Editing a nanobody against a Pseudomonas DUF3077 domain-containing protein

Target sequence, possibly one domain of the full protein: MYSQPRHYPPGASKRFALEQNQRLFDKAFALQHAAYEMLERSDLDAETFSHYQALKTKAHNQAREAIEHLQLVDRDIA

Starting nanobody (VHH): QVQLVESGGGLVQAGGSLRLSCGASGTTFSIVGIGWYRQASGKQRELVASIFRGGRTLYADSVKGRFTISRDNAKNTVYLQMNSLKPEDTAVYYCKADDKSDILNPDYWGQGTQVTVSS

Predicted complex (target, then binder):
């Protein structure tokens, strides 16, 4: 049996947090898009491929941050 | 989800040749590139060669002129033809698929195949 104090109005706080979470995902997908645009360059070489890999890593890390944030939004917190 | 299976590794004398195969299965329509990487004992994994959608290729300087990457779309298989092998090419060779539809798992790796080049 759990007893939980409430610190935030439900609904409104969650909606704002979900909107912030969407911005985090949007950033991750923008980084991913930029990475794949590097692959479409006609002058693909080792330096350009390294930049592609760096952007892809940033996109992955940003997406993981967004997932961690989403998990916090869905959690019941006393 | 994508599975990669490497084959074709083994022991070969310096100057010899091997052909590695990387068979891809599962949902492959979003794969934008498949590459070969290698890791020698005690060293970091390094790019050897990649082939991208559209057929463009990229090689590490250390293998240019000796290694050729190619793709058989009918078999969903990427090959690495390794000629004029040197002891320095000894490593575990891994294939990697780059999947643009899965931002959380953008890289799929095979288990690796050992290549050993004796002098």
């Amino acid at each position: 049996m759990y007893s939980q104090p409430r610190h935030y109005p439900p609904g409104a706080s969650k909606r704002f947090a979900l909107e912030q979470n969407q911005r985090l995902f949007d950033k991750a997908f923008a980084l991913q898009h930029a990475a794949y645009e590097m692959l479409e360059r006609s002058d693909l070489d080792a330096e350009t491929f390294s930049h592609y890999q760096a952007l892809k890593t940033k996109a992955h890390n940003q997406a993981r941050e967004a997932i961690e944030h989403l998990q916090l939004v869905d959690r019941d917190i006393a | 989800q994508v599975q990669l299976v490497e084959s074709g590794g083994g022991l070969v004398q310096a100057g010899g040749s091997l052909r590695l195969s990387c068979g891809a299965s599962g949902t492959t329509f979003s794969i934008v590139g498949i590459g070969w990487y290698r890791q020698a004992s005690g060293k970091q994994r390094e790019l050897v060669a990649s082939i991208f959608r559209g057929g463009r290729t990229l090689y590490a300087d250390s293998v240019k002129g000796r290694f050729t990457i190619s793709r058989d779309n009918a078999k969903n298989t990427v090959y690495l033809q390794m000629n004029s092998l040197k002891p320095e090419d000894t490593a575990v060779y891994y294939c990697k698929a780059d999947d643009k539809s899965d931002i959380l798992n953008p890289d799929y790796w095979g288990q690796g195949t050992q290549v050993t080049v004796s002098s």

The site is mostly helical. The nanobody's CDR2 and nearby framework cover a hydrophobic patch of target Leu39, Leu44 and Phe49. Its CDR3 runs past target Gln32, Tyr36, Tyr52, Lys56 and His60 and reaches a surface lined by Ala28, Phe29, Ala59 and Ala63. Residues are numbered sequentially along each chain, not by an antibody scheme.

Every structure and every change in binding described here is computed, not measured. Each trial edits the best design so far, called the incumbent.

1. What happens when binder Val32, in CDR1, changes to Trp? Prediction: binding is about unchanged, and the starting design remains the incumbent. Valine rests against target Tyr36 and Leu39. Tryptophan keeps only Tyr36, which binder Asp98 now also touches. The larger side chain appears to trade contacts without a net gain.

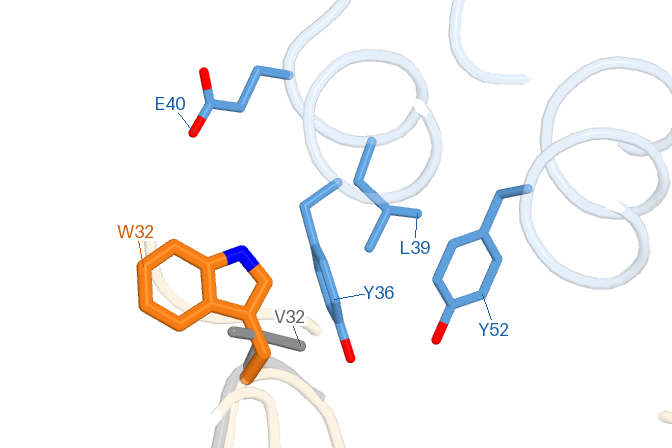
Binder Val32 to Trp beside target Tyr36 and Leu39, with the old side chain gray, the new one orange and target residues blue. The close-ups each come from a single predicted structure, whose polar contacts are dashed; only those that persist from model to model count as bonds in the text.

2. How does the binder fare with Thr28 to Ile in CDR1 and Asn105 to Val in CDR3? Prediction: the pair impairs binding and is dropped. Position 28 has no stable contact with the target before or after, and Val105 only grazes target His60. The added hydrophobic groups find little to cover, but the contacts do not explain the loss.

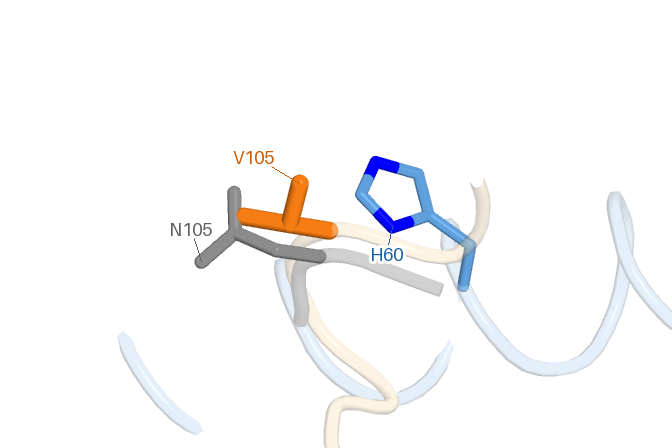
Binder Asn105 to Val near target His60.

3. What follows from Asp99 to Asn and Lys100 to Pro, neighbors in the binder's CDR3? Prediction: binding improves, and both edits enter the incumbent. Asn99 gives up a faint contact with target Tyr36. Pro100 keeps lysine's backbone hydrogen bond to target Gln32 and its packing against Tyr36. Binder Ser101 gains backbone hydrogen bonds to both of those residues, while binder Val32 loses Tyr36. Proline restricts the backbone and may steady a useful loop shape, though the effects of the two edits cannot be separated.

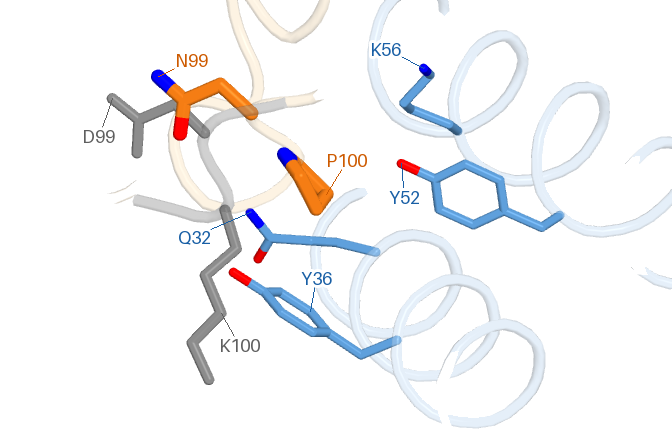
Binder Lys100 to Pro and Asp99 to Asn, with target Gln32, Tyr36, Tyr52 and Lys56.

4. What if the binder's CDR3 takes Ser101 to Leu and Pro106 to Leu? Prediction: binding is greatly impaired, so the incumbent stays. Ser101 lies against target Tyr36, and Pro106 against target Lys56 and His60. The variant cannot be placed reliably on the target, which leaves no new contacts to explain the result.

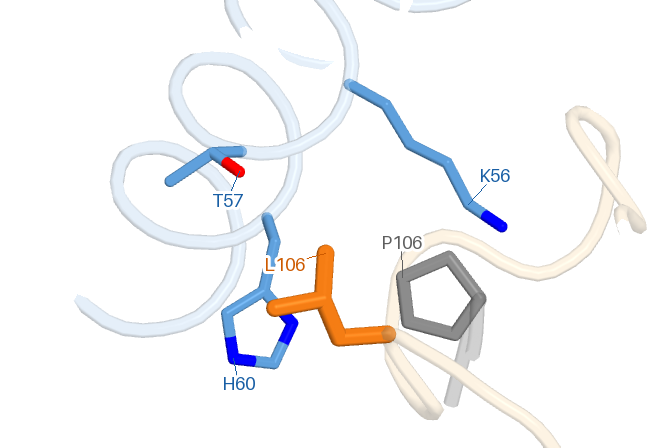
Binder Pro106 to Leu, with target Lys56, Thr57 and His60.

5. What does binder Pro106 to Leu do when paired with Pro100 to Arg? Prediction: this combination impairs binding and is not kept. Arg100 retains the contacts with target Gln32 and Tyr36, and Leu106 those with Lys56 and His60. Nearby, binder Ser101 loses its backbone bond to target Gln32, while binder Asn99 gains one to Tyr36. Removing two prolines may loosen CDR3 even though the replacements reach the same partners.

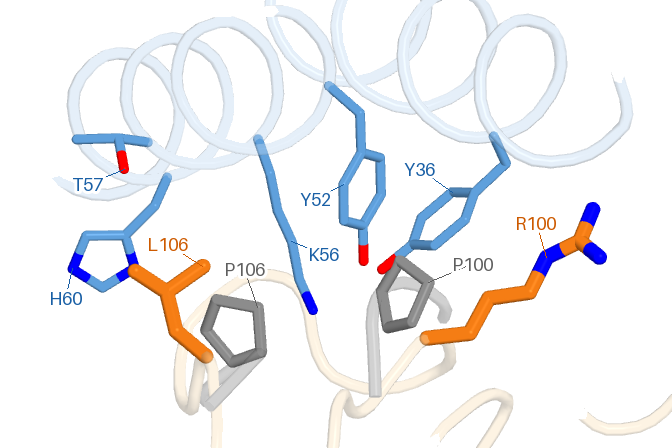
Binder Pro100 to Arg and Pro106 to Leu, with target Tyr36, Tyr52, Lys56 and His60.

6. What is the effect of binder Ser101 to Leu alone? Prediction: it improves binding and joins the incumbent. Leucine keeps the backbone hydrogen bond to target Gln32 and loses the one to Tyr36, but still packs against that tyrosine. A larger nonpolar side chain probably covers the aromatic ring better than serine does. The loss in trial 4 therefore points to Leu106, alone or in combination with Leu101.

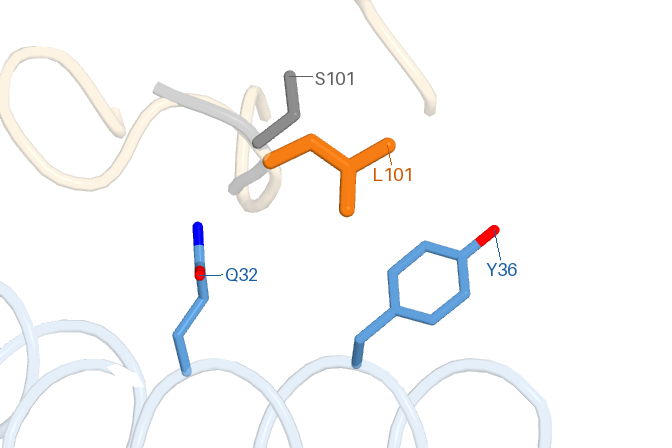
Binder Ser101 to Leu beside target Gln32 and Tyr36.

7. How do Arg56 to Lys in CDR2 and Pro100 to Thr in CDR3 affect the binder? Prediction: together they impair binding, and the incumbent stands. Arginine donates a hydrogen bond to the backbone of target Arg41 and touches Ser42; lysine bonds to the backbone of Glu40 instead. Thr100 adds a hydrogen bond to target Tyr52 and contact with target Lys56. However, binder Leu104 loses its backbone bond to His60, and binder Pro106 leaves target Lys56 and His60. Local gains may come at the expense of the rest of the loop.

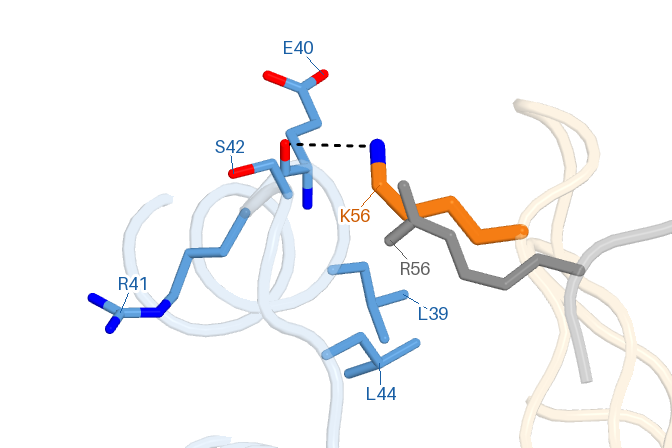
Binder Arg56 to Lys near target Glu40, Arg41 and Ser42.

8. What comes of binder Leu58 to Ile, in CDR2, with Leu101 to Tyr? Prediction: binding is severely impaired, and neither edit is retained. Ile58 meets the same target residues as leucine, namely Leu44, Asp45 and Phe49, and Tyr101 keeps target Gln32 and Tyr36. These contacts do not account for the loss. Isoleucine's branch near the backbone or tyrosine's bulk could fit less well.

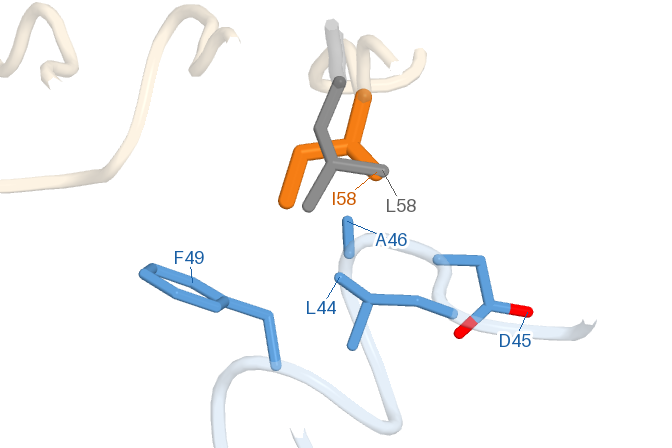
Binder Leu58 to Ile, with target Leu44, Asp45, Ala46 and Phe49.

9. What if binder Arg56 changes to Gln and Ile103, in CDR3, to Phe? Prediction: the edits greatly impair binding and are set aside. Gln56 still bonds to the backbone of target Arg41 and adds a bond to that of Leu39. Phe103 occupies isoleucine's place among target Ala28, Phe29, Gln32, Ala59 and Ala63. Meanwhile binder Leu104 loses its backbone bond to target His60, and binder Leu58 loses target Leu44. The ring may displace the adjacent backbone, although the loss of arginine could also matter.

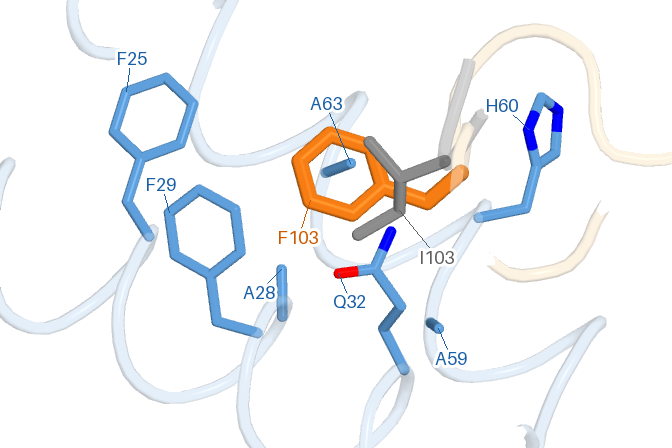
Binder Ile103 to Phe among target Ala28, Phe29, Gln32, Ala59 and Ala63.

10. How does the binder respond to Lys96 to Glu and Asp102 to Leu, both in CDR3? Prediction: binding is sharply impaired, leaving the incumbent in place. Lys96 sits near the like charge of target Lys56, so reversing it looks attractive, and Asp102 only brushes target Gln32. Yet the variant has no dependable bound arrangement, and the earlier contacts do not say why. Either original residue might help support the loop's shape.

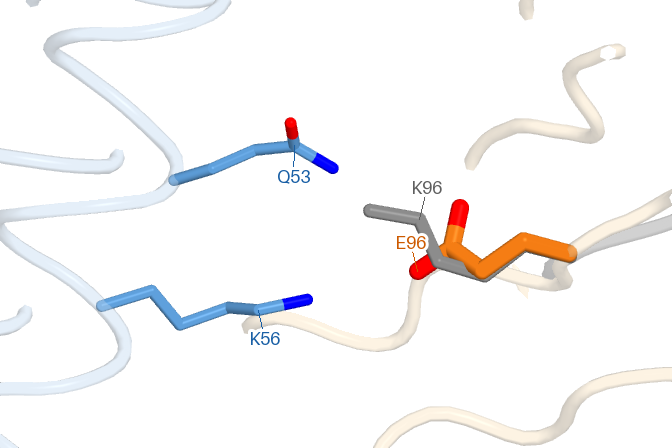
Binder Lys96 to Glu, with target Gln53 and Lys56.

11. What do Ser50 to Thr and Leu58 to Phe do in the binder's CDR2? Prediction: they impair binding by a wide margin and are discarded. Thr50 packs against target Phe49, which serine scarcely reaches, and Phe58 adds target Ala46 to leucine's partners. Elsewhere, among other shifts, binder Asp98 and Pro100 stop packing against target Tyr52, and binder Val32 loses Leu39. Extra bulk over Phe49 may disturb the seating of the other loops.

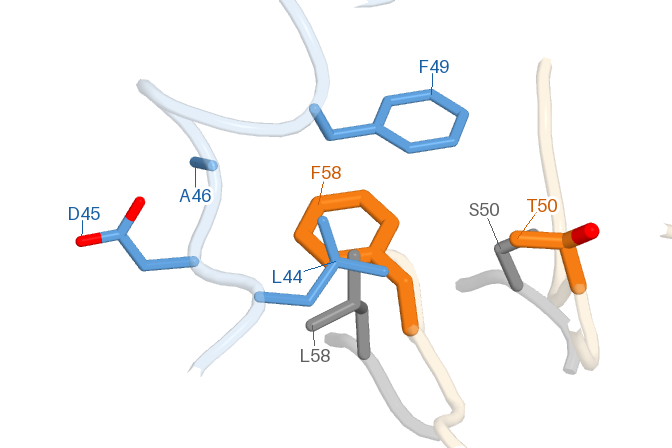
Binder Leu58 to Phe and Ser50 to Thr, with target Leu44, Asp45, Ala46 and Phe49.

12. What results from binder Leu58 to Glu in CDR2 and Asp98 to Met in CDR3? Prediction: binding is heavily impaired, and the incumbent is unchanged. No trustworthy complex emerges, so only the old contacts offer clues. Asp98 forms a hydrogen bond with target Tyr52 and a salt bridge with target Lys56, a role methionine cannot fill. Glutamate puts a negative charge where leucine meets target Leu44, Phe49 and the acidic Asp45. Either change could be costly.

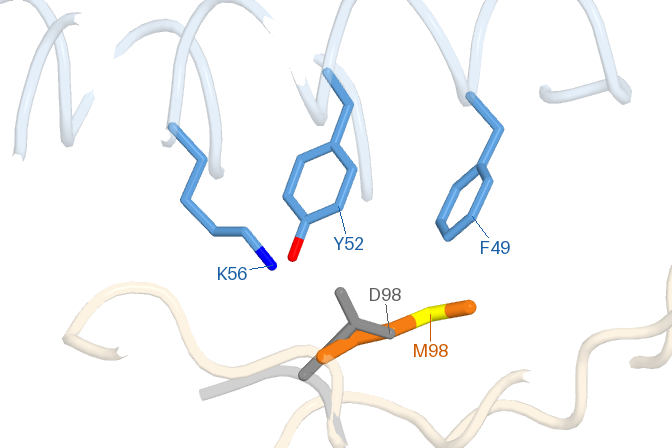
Binder Asp98 to Met, overlaid on the incumbent's pose, with target Phe49, Tyr52 and Lys56.

13. What happens with binder Gly55 to Asp, in CDR2, and Leu101 to Ser? Prediction: the pair impairs binding, so Gly55 and Leu101 stay. Neither residue at position 55 holds a contact with the target. Ser101 recovers its backbone hydrogen bond to target Tyr36, but trial 6 already favors leucine without that bond. Undoing that edit plausibly explains the loss, with Asp55's share unknown.

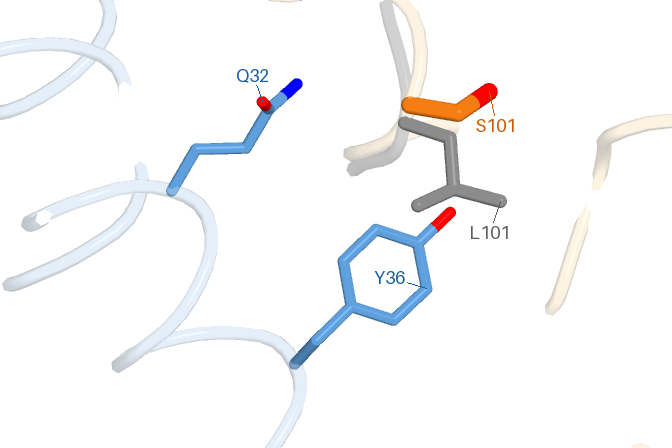
Binder Leu101 to Ser beside target Gln32 and Tyr36.

14. What do Gly33 to Ile and Ile34 to Val do in the binder's CDR1? Prediction: they improve binding, and the variant becomes the incumbent. Glycine has no side chain to offer, whereas Ile33 reaches target Leu39 and Phe49. Position 34 makes no stable contact in either form. Binder Tyr37 and Ser50 gain packing against target Gln53 and Phe49 respectively, and Asn99 gains a backbone bond to target Lys56. Binder Val32 loses Leu39, and binder Arg56 loses its bond to Arg41. Filling space over the hydrophobic patch is a likely benefit, though Ile33 is not tested apart from Val34.

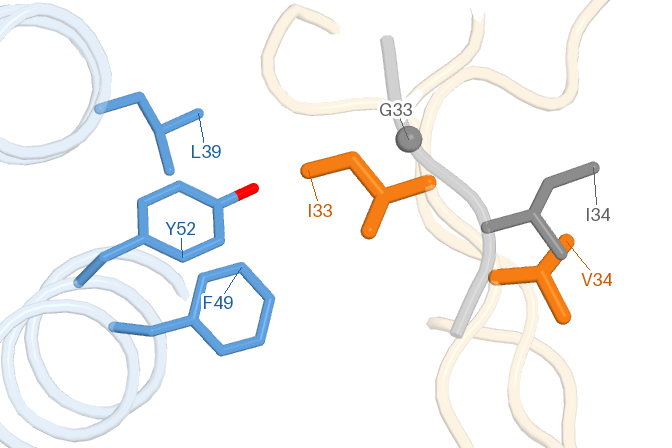
Binder Gly33 to Ile and Ile34 to Val, with target Leu39, Phe49 and Tyr52.

15. What is the effect of binder Leu104 to Asn in CDR3? Prediction: this single edit greatly impairs binding and is rejected. Leucine lightly touches target His60, Ala63 and Ile67, and asparagine still grazes His60 and Ile67. The backbone bond to target Gln32 passes from binder Pro100 to Leu101, and binder Tyr37 stops packing against Gln53. A polar amide may suit this largely nonpolar spot poorly and shift the loop, but such light contacts hardly explain the size of the loss.

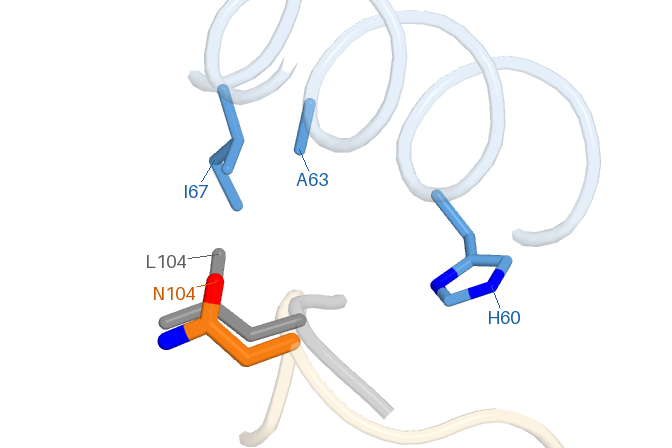
Binder Leu104 to Asn near target His60, Ala63 and Ile67.

16. How does the binder fare with Pro100 to Asn and Pro106 to Leu? Prediction: binding is strongly impaired, and both prolines stay. In the incumbent, Pro100 lies against target Tyr36, Leu39 and Tyr52. Asparagine loses Leu39 and moves its backbone bond from target Gln32 to Tyr36, while binder Leu101 comes off Tyr36. Leu106 keeps proline's contact with target His60. As in trial 5, a less constrained loop is a reasonable explanation.

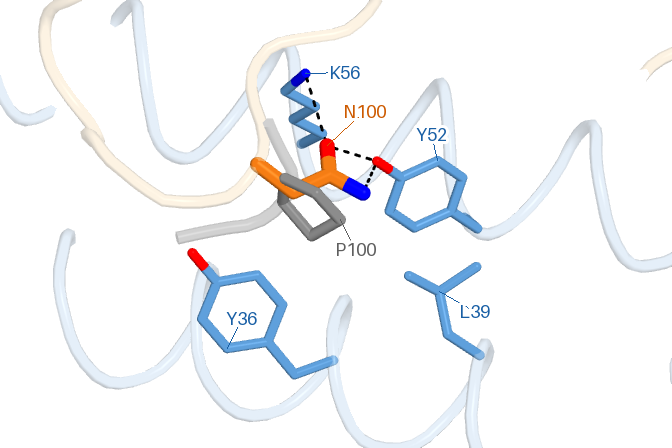
Binder Pro100 to Asn, with target Tyr36, Leu39, Tyr52 and Lys56.

17. What if binder Asn99 changes to Asp and Pro100 to Arg? Prediction: the two edits impair binding severely, so the incumbent holds. The backbone bond at position 99 moves from target Lys56 to Tyr36. Arg100 keeps target Gln32 and Tyr36 but loses Leu39 and Tyr52, and binder Tyr37, Leu47 and Ser50 each lose some packing. A long, charged side chain may replace proline's compact ring poorly, though Asp99 could contribute.

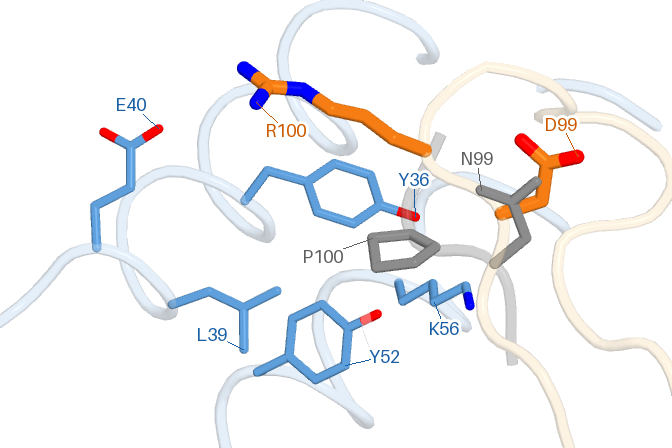
Binder Pro100 to Arg and Asn99 to Asp, with target Tyr36, Leu39, Tyr52 and Lys56.

18. What follows when binder Asn99 to Asp comes with Asp107 to Gly, also in CDR3? Prediction: binding is impaired, and neither edit is carried forward. Asp99 preserves the backbone bond to target Lys56, but Gly107 gives up the salt bridge to that lysine. New backbone bonds from binder Leu101, Leu104 and Asn105 apparently do not compensate. The missing charge pair and glycine's flexibility are plausible causes, although neither edit is isolated.

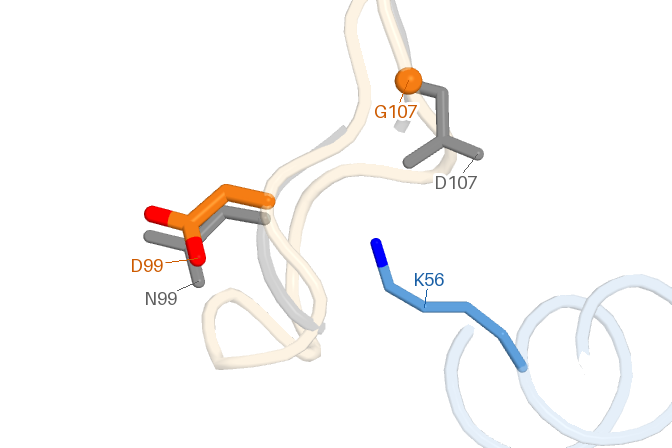
Binder Asn99 to Asp and Asp107 to Gly near target Lys56.

The best design overall is the one from trial 14, carrying Gly33 to Ile, Ile34 to Val, Asp99 to Asn, Lys100 to Pro and Ser101 to Leu. Together these edits are predicted to improve binding greatly over the start, with moderate confidence in the modelled interface.

Final nanobody: QVQLVESGGGLVQAGGSLRLSCGASGTTFSIVIVGWYRQASGKQRELVASIFRGGRTLYADSVKGRFTISRDNAKNTVYLQMNSLKPEDTAVYYCKADNPLDILNPDYWGQGTQVTVSS

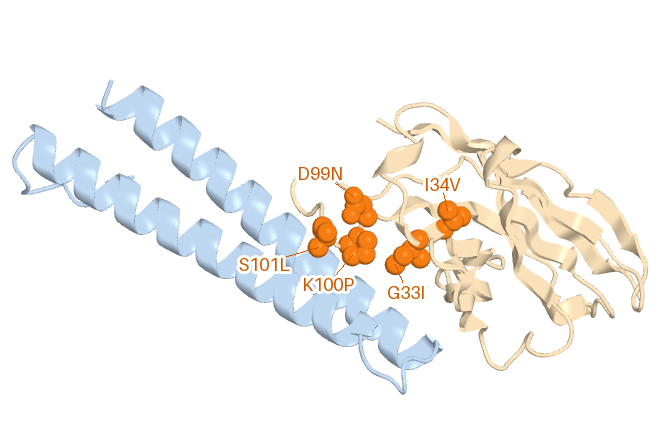
The whole final complex, with the target pale blue, the binder pale orange and side chains that differ from the start as orange spheres.

Against this target, the predictions favor closely fitted nonpolar cover for Leu39, Leu44 and Phe49. Binder Ile33, Leu47, Phe52 and Leu58 supply it, with a small Ser50 alongside and Arg56 against target Leu44. In CDR3, they favor compact Pro100 among target Tyr36, Leu39 and Tyr52, Leu101 on target Tyr36, Ile103 on the alanine-rich surface beside Phe29, and Pro106 on His60. Leucine is strongly preferred to asparagine at binder position 104 despite its light contacts.

The favored polar contacts are the acidic binder Asp98 and Asp107 around target Lys56, hydrogen bonds from binder Asp98 to target Tyr52 and from binder Tyr37 to target Gln53, and CDR3 backbone bonds to target Gln32, Lys56 and His60.

The predictions argue against replacing the CDR3 prolines, removing either acidic partner of target Lys56, exchanging binder Leu58, or putting aromatic rings at binder positions 101 and 103. These cautions come from paired edits, so they are less certain for any one position. Overall, the favored designs add moderate aliphatic bulk where there is room and preserve the loop's shape, and extra contacts alone are a poor guide to predicted binding.